Researcher: The target is a cupin domain-containing protein from Streptomyces, possibly just one domain of it.

Target sequence: MRSSEPVSLPAALASFTEQWSPRIVTAVNDYDVRVAKVEGEHLWHVHDHTDEFFLVLAGELHIALREAGGERTVVLPKGSVFTVPRGTEHKPYAPLPTEILLLEPTGTLTVGDRHDDVPDHVDATTGHPLT

Starting nanobody, numbered sequentially along the chain: DVQLVESGGGSVQAGGSLRLSCAASGKDFSIDYYGWFRQAPGKEREGVAAGYADDPRPYYADSVKGRFTVSLDNAENTVYLQMNSLKPEDTALYYCAARDYSGGSTSYTAADYYWGQGTQVTVSS

A model of the two together, with the target as the first chain:
Amino acid sequence: MRSSEPVSLPAALASFTEQWSPRIVTAVNDYDVRVAKVEGEHLWHVHDHTDEFFLVLAGELHIALREAGGERTVVLPKGSVFTVPRGTEHKPYAPLPTEILLLEPTGTLTVGDRHDDVPDHVDATTGHPLT
Amino acid sequence: DVQLVESGGGSVQAGGSLRLSCAASGKDFSIDYYGWFRQAPGKEREGVAAGYADDPRPYYADSVKGRFTVSLDNAENTVYLQMNSLKPEDTALYYCAARDYSGGSTSYTAADYYWGQGTQVTVSS
């Protein structure tokens, strides 16, 4: 993508129905900007070499984290940002339909470098272009 | 201490309507986030509807969209759930949840949410 046109996030989110299936809306440097619809639990996973940035556009996201001191859960209300550091195992969860924006290096897998078995509702991909 | 009290549950035939209320009380408590959740016997608790006090657009589970309406009365610190076109599948214990709007908090955990005791909704066919 090398479009100079702005992308409407509401329109992009309205263009697909698949949950846990991020769409690349634009790119900056070597990072993809992705949007996703999420509900329910994702899987425990980790990115060994990349941080994962989250911004909540609508709804509310919870992220369980496995840190040296134990597990904790952070809550991301609408308008919140949070970065899961590389090497930190985490599991996102949305109790109601939630829309998020992700910023990750191009080629980052949605399920991380190490993960639990991928459920049918989770899309194990490096991101889809908007169609 | 913050206290949430649900009311308005009951039994109704399919196609009927009920209105749930959830009154929030407590010194300095001001609702920032509000929602309704439900749990049927033998099932996990699921989200029904929720909203933010500063956003007029609530959000809903697909199974209730178009039938249920959630709203907040800030003046009375009361959350409502209008349930129309009820189905037997809506039978569950309904819980109100809310989060205090402190203005100074930049992060939240599960402990920042308050929950009611629940009110039963039973929809017969």

The structures and outcomes here all come from model predictions, and experiments might show something different.

Researcher: The first trial makes S102L, S107Y, A110V and A111E in the binder's CDR3. What happens?

Modeller: Predicted affinity increases. Binder Ala110 only grazes target Val75, whereas the larger, branched Val110 rests against target Thr73. Positions 102, 107 and 111 make no lasting contact before or after. Better packing along this target strand is a plausible explanation, though the four substitutions cannot be separated. Together they become the parent sequence, the best design so far.

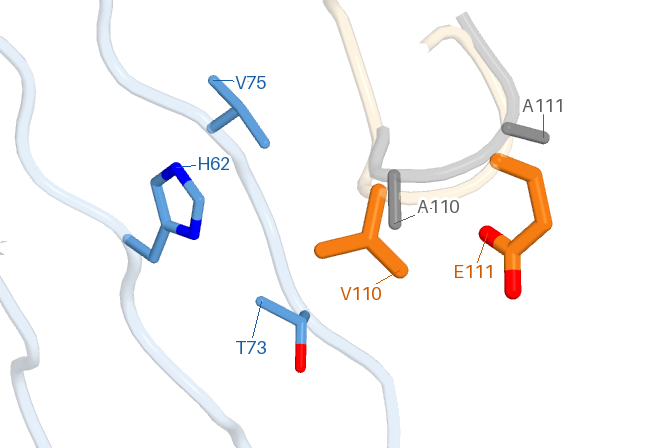
Binder substitutions A110V and A111E near target His62, Thr73 and Val75, with old side chains gray, new ones orange and target residues blue. Only one of the repeated predictions is pictured each time, with dashes for its possible hydrogen bonds; the text follows the consensus of the predictions, so the two can differ.

Researcher: What about Y52F in CDR2, with R99L and T109Y in CDR3?

Modeller: That is a large predicted loss, and no reliable binding arrangement emerges. In the parent, binder Tyr52 hydrogen-bonds to target Glu60 and the backbone of Gly59 and Lys78, while binder Arg99 forms a salt bridge with Glu60. Phenylalanine lacks the hydroxyl and leucine the charge, which probably strips Glu60 of two partners. Binder Thr109 only brushes the target, but its bulky replacement could also contribute. The parent stays.

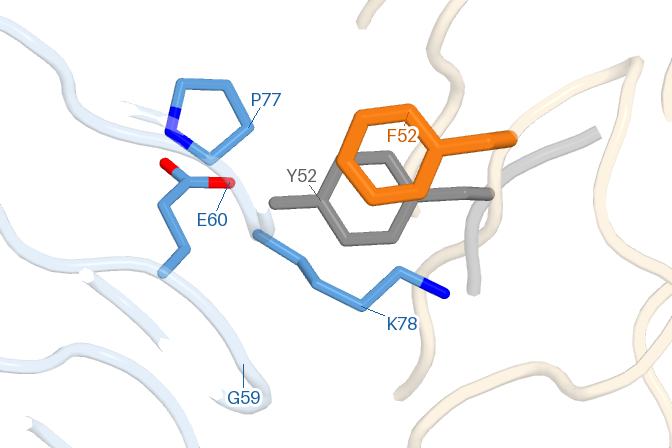
Binder Y52F beside target Gly59, Glu60, Pro77 and Lys78.

Researcher: How does D28G in CDR1 fare on its own?

Modeller: It is predicted to stabilize the complex and is carried forward. Neither Asp28 nor Gly28 of the binder holds on to the target, so contacts do not explain the result.

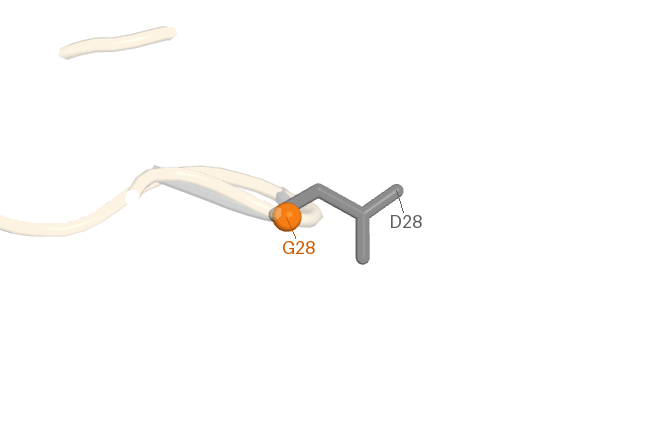
Binder D28G, with no target residue near enough to draw.

Researcher: And R57K in CDR2?

Modeller: Predicted affinity is essentially unchanged. Both side chains are positive, and neither engages the target consistently in this design. The parent keeps Arg57.

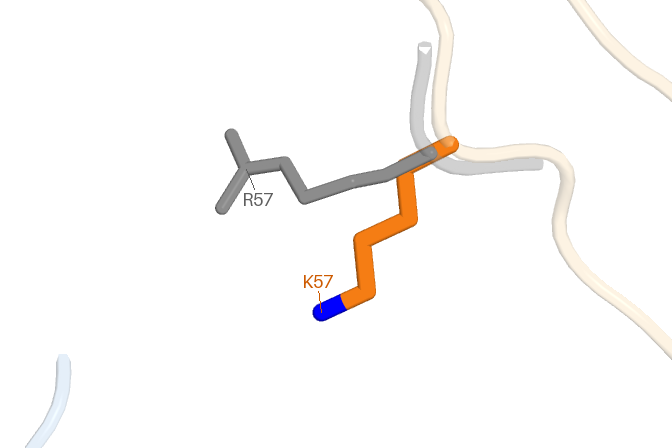
Binder R57K, with no target residue within drawing range.

Researcher: What does Y113D do in CDR3?

Modeller: It is predicted to diminish binding sharply. Binder Tyr113 hydrogen-bonds to target Glu60 and His62 and lies against Val75, and aspartate keeps none of this. It is probably too short to reach, and its negative charge is a poor match for Glu60. Since nothing else is substituted, the loss traces to this position. Tyr113 stays.

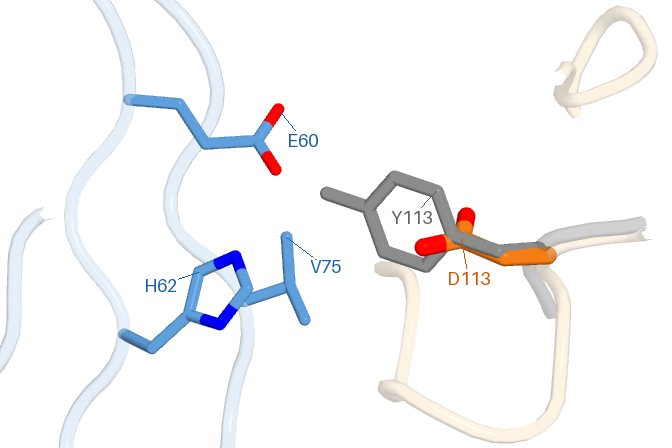
Binder Y113D near target Glu60, His62 and Val75.

Researcher: Suppose CDR3 takes R99H and Y113L together.

Modeller: The variant is far inferior by the score, and the model cannot place it with confidence. Histidine is shorter than arginine and mostly uncharged, a weak stand-in for the salt bridge to target Glu60. Leucine might cover target Val75, but cannot supply tyrosine's hydrogen bonds to Glu60 and His62. Either could be responsible, and neither is kept.

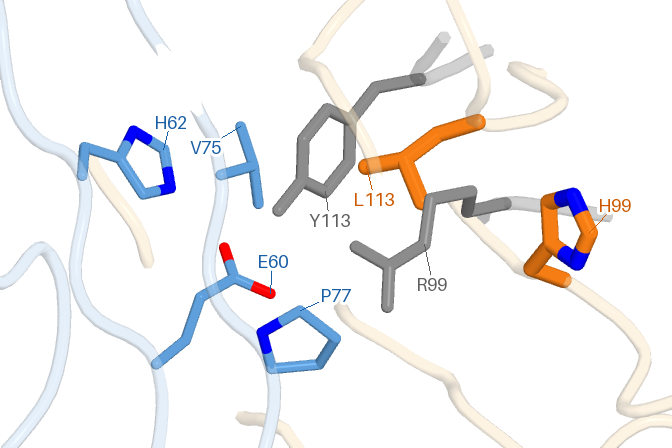
Binder Y113L and R99H with target Glu60, His62, Val75 and Pro77.

Researcher: What comes of Y52W with T109Y?

Modeller: Predicted affinity decreases steeply, leaving no dependable model of the complex. Binder Tyr52 fits against target Pro77 and Lys78 while making its hydrogen bonds, and tryptophan's larger ring may not reproduce that geometry. However, T109Y also accompanies Y52F in the earlier trial, so crowding near target Thr73 and Val75 could underlie both results. The parent is retained.

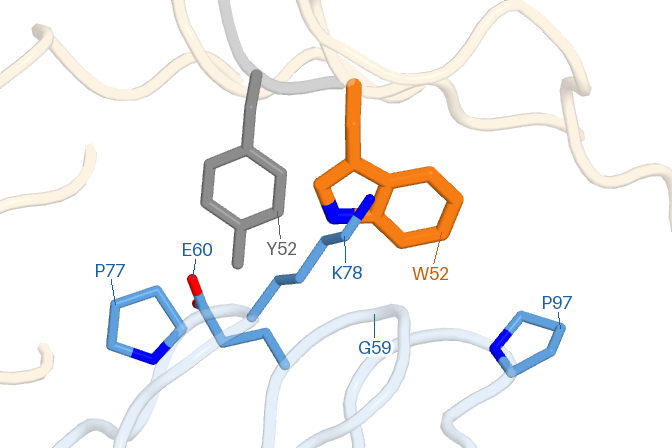
Binder Y52W among target Gly59, Glu60, Pro77, Lys78 and Pro97.

Researcher: How about R99I and Y107L, both in CDR3?

Modeller: They give a predicted loss, though a more moderate one. Binder Ile99 gives up the salt bridge to target Glu60. Binder Tyr107 leans on target Val74 in this parent, while Leu107 only skims Arg72 and Val74. Elsewhere, binder Tyr52 loses its hydrogen bond to Glu60, and binder Tyr108 its packing against target Val75 and Pro77. Binder Tyr101 picks up a hydrogen bond to Glu60 and packs against it and Val75, which may partly compensate. Both substitutions are dropped.

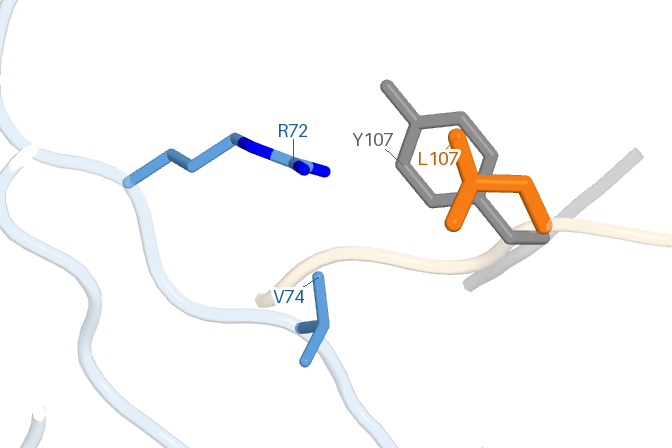
Binder Y107L next to target Arg72 and Val74.

Researcher: What follows from S30D in CDR1 and P58A in CDR2?

Modeller: This pair is predicted to boost binding and joins the parent sequence. Neither position has a stable target contact, before or after. However, binder Arg57 now forms a salt bridge with target Glu99, and binder Val110 adds packing against target His62 and a backbone-to-backbone hydrogen bond with Thr73. Removing the rigid proline might let neighboring Arg57 reorient, but no variant separates that from S30D.

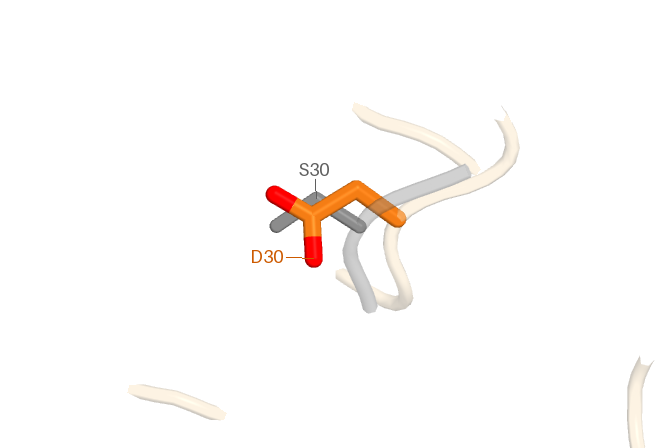
Binder S30D, with no target residue close enough to show.

Researcher: What is the result of Y108W and T109I in CDR3?

Modeller: They are predicted to destabilize the complex severely, and its arrangement becomes uncertain. Binder Tyr108 makes a backbone hydrogen bond with target Val75 and lays its ring against Val75 and Pro77. Binder Thr109 lightly touches target Thr73, Val74 and Val75. Tryptophan has the same backbone groups, but extra bulk at either position may push them out of alignment. The parent stands.

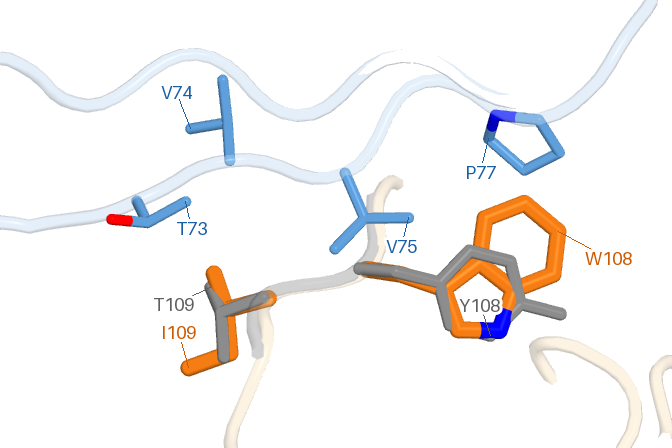
Binder Y108W and T109I along target Thr73, Val74, Val75 and Pro77.

Researcher: And Y33R in CDR1 with Y59N in CDR2?

Modeller: Predicted affinity decreases greatly. Binder Arg33 does form a salt bridge with target Glu60, where Tyr33 simply packs. But binder Asn59, while keeping the hydrogen bond to the target's Gly59 backbone, loses tyrosine's packing against target Ala58, Gly59 and Leu96. Binder Tyr52 also lets go of Glu60, and binder Arg57 trades its salt bridge with target Glu99 for a spot near the like-charged target Lys78. One new ion pair apparently cannot repay all that, so neither substitution is adopted.

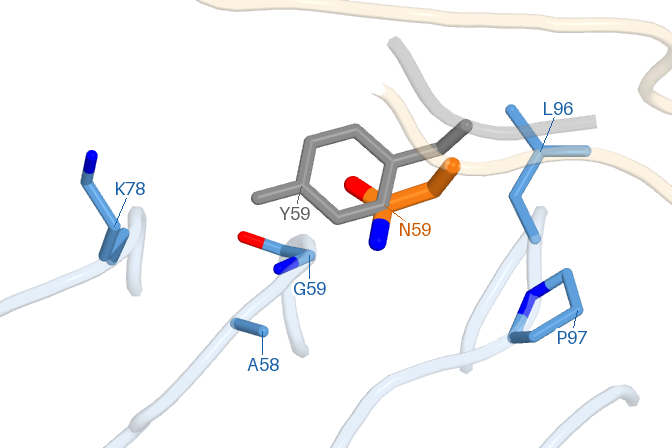
Binder Y59N near target Ala58, Gly59, Lys78, Leu96 and Pro97.

Researcher: What if Y33F, Y59N, Y108W and Y113N come together?

Modeller: The predicted loss is large, with no trustworthy placement on the target. Four binder tyrosines at the interface change at once. Phe33 and Trp108 remain aromatic, but the asparagines remove rings that cover target Leu96 and Val75. The Y113D result makes position 113 a suspect, without clearing the others. Nothing is carried forward.

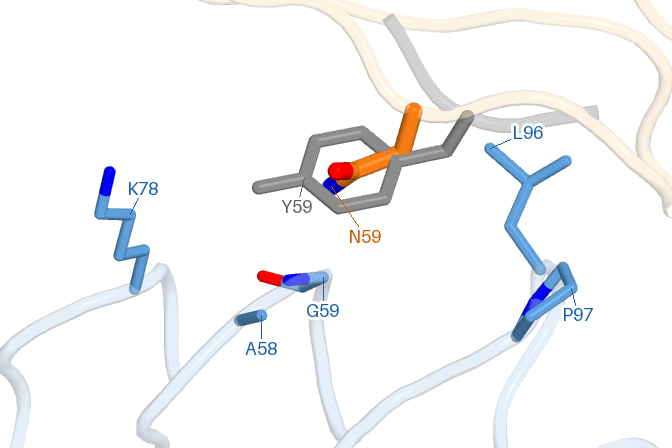
Binder Y59N with target Ala58, Gly59, Lys78, Leu96 and Pro97.

Researcher: How do Y34F in CDR1, A53S in CDR2 and D100L in CDR3 perform?

Modeller: This design is superior by the score and becomes the parent sequence. None of the three positions contacts the target persistently in either form, but binder Arg99 gains packing against target Pro77. They directly follow binder Tyr33, Tyr52 and Arg99 in the chain, so they may help position those residues, though their individual roles are unresolved.

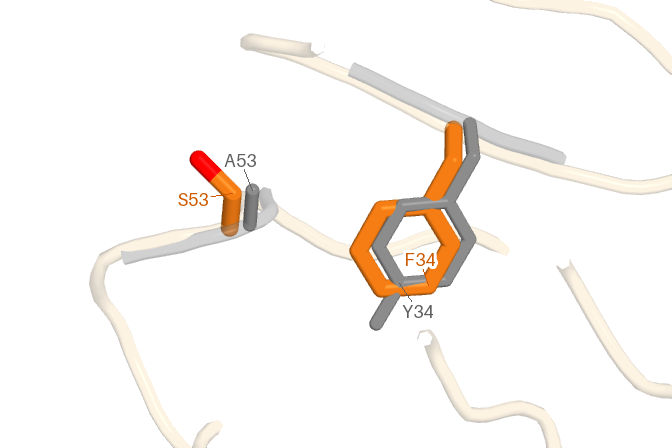
Binder Y34F and A53S, with no target residue near enough to appear.

Researcher: What happens with Y52R and Y59Q in CDR2, plus Y107V in CDR3?

Modeller: Together they are predicted to diminish binding substantially. Binder Arg52 makes only glancing contact with target Pro77 and Lys78, losing all of tyrosine's hydrogen bonds. Binder Gln59 still packs against target Gly59 and Leu96, but loses target Ala58 and the backbone hydrogen bond. Binder Val107 gives up a faint contact with target Arg72. Binder Arg57 again leaves target Glu99 and sits near Lys78, while binder Arg99 and Tyr108 come off Pro77. Flexible polar side chains seem to be poor replacements for the CDR2 rings. The parent is unchanged.

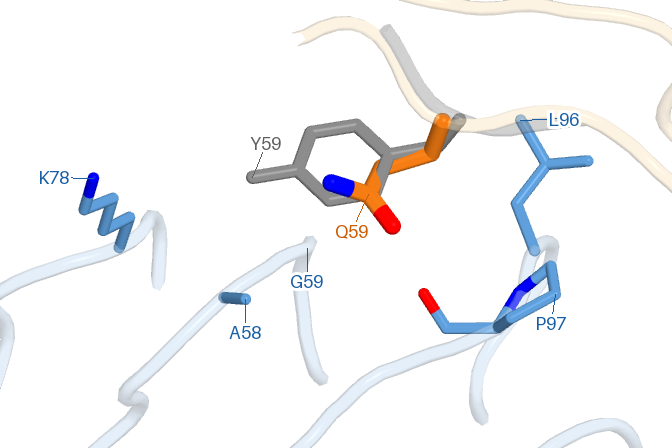
Binder Y59Q beside target Ala58, Gly59, Lys78, Leu96 and Pro97.

Researcher: What about Y33H, Y52I, R57N and Y107D, spread across the three CDRs?

Modeller: They come out far inferior by the score, with no convincing bound arrangement. Isoleucine cannot make binder Tyr52's side-chain hydrogen bonds, and neutral asparagine cannot replace binder Arg57's salt bridge to target Glu99. Those are likely costs, though altering binder Tyr33's packing on target Glu60 or adding charge at binder position 107 may matter too. All are discarded.

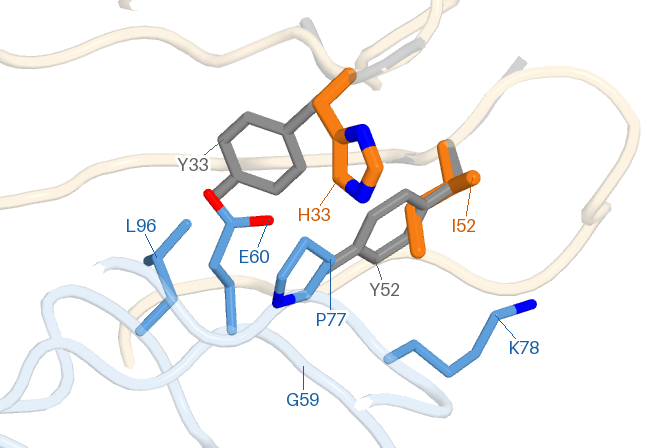
Binder Y52I and Y33H, overlaid on the parent's pose, with target Gly59, Glu60, Pro77, Lys78 and Leu96.

Researcher: And D54W and R57Y in CDR2, with Y108V and T109L in CDR3?

Modeller: These bring a heavy predicted loss, and the model settles on no clear complex. Binder Asp54, at the fringe of target Lys78, becomes bulky and neutral, and binder position 57 loses the charge that pairs with target Glu99. Valine probably covers less of target Val75 and Pro77 than binder Tyr108 does, while leucine enlarges binder position 109. The causes cannot be separated, and the parent stays.

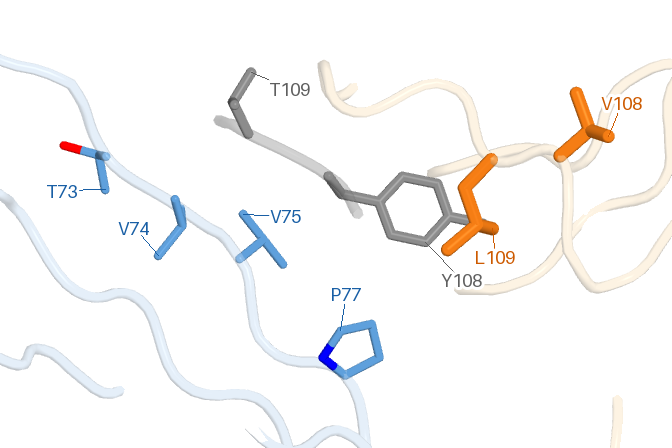
Binder Y108V and T109L, overlaid on the parent's pose, with target Thr73, Val74, Val75 and Pro77.

Researcher: Which design is best overall?

Modeller: The one carrying D28G, S30D, Y34F, A53S, P58A, D100L, S102L, S107Y, A110V and A111E. It is far superior to the start by the score, and its interface is predicted with confidence.

Final sequence: DVQLVESGGGSVQAGGSLRLSCAASGKGFDIDYFGWFRQAPGKEREGVAAGYSDDPRAYYADSVKGRFTVSLDNAENTVYLQMNSLKPEDTALYYCAARLYLGGSTYYTVEDYYWGQGTQVTVSS

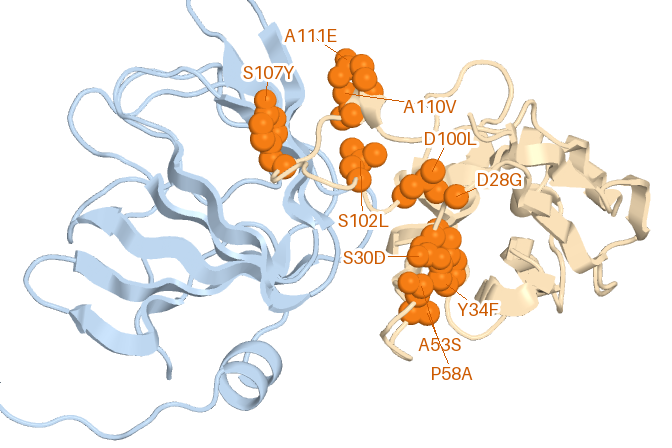
The whole final complex, with the target pale blue, the binder pale orange and side chains that differ from the start as orange spheres.

Researcher: So what does this target want from a binder?

Modeller: The predictions favor surrounding target Glu60 with a positive binder Arg99, hydrogen-bonding tyrosines at 52 and 113, and Tyr33 for packing. Tyr113 has the clearest evidence, since the others are only substituted in combination.

Along the target strand from Thr73 to Pro77, they favor binder Tyr108 and a compact hydrophobic Val110, both making backbone hydrogen bonds, with a small Thr109 between them. Binder Tyr59 covers target Ala58, Gly59 and Leu96, and binder Arg57 pairs with target Glu99. Binder Asp55 pairs with target Lys78 and framework Phe37 packs against target Pro95, though neither is tested.

The predictions argue against replacing the interface tyrosines, even with other aromatics, removing Arg99's charge, enlarging position 109 or putting an acidic residue at 113. They favor keeping that core and varying positions with little or no direct contact, where every predicted gain arises.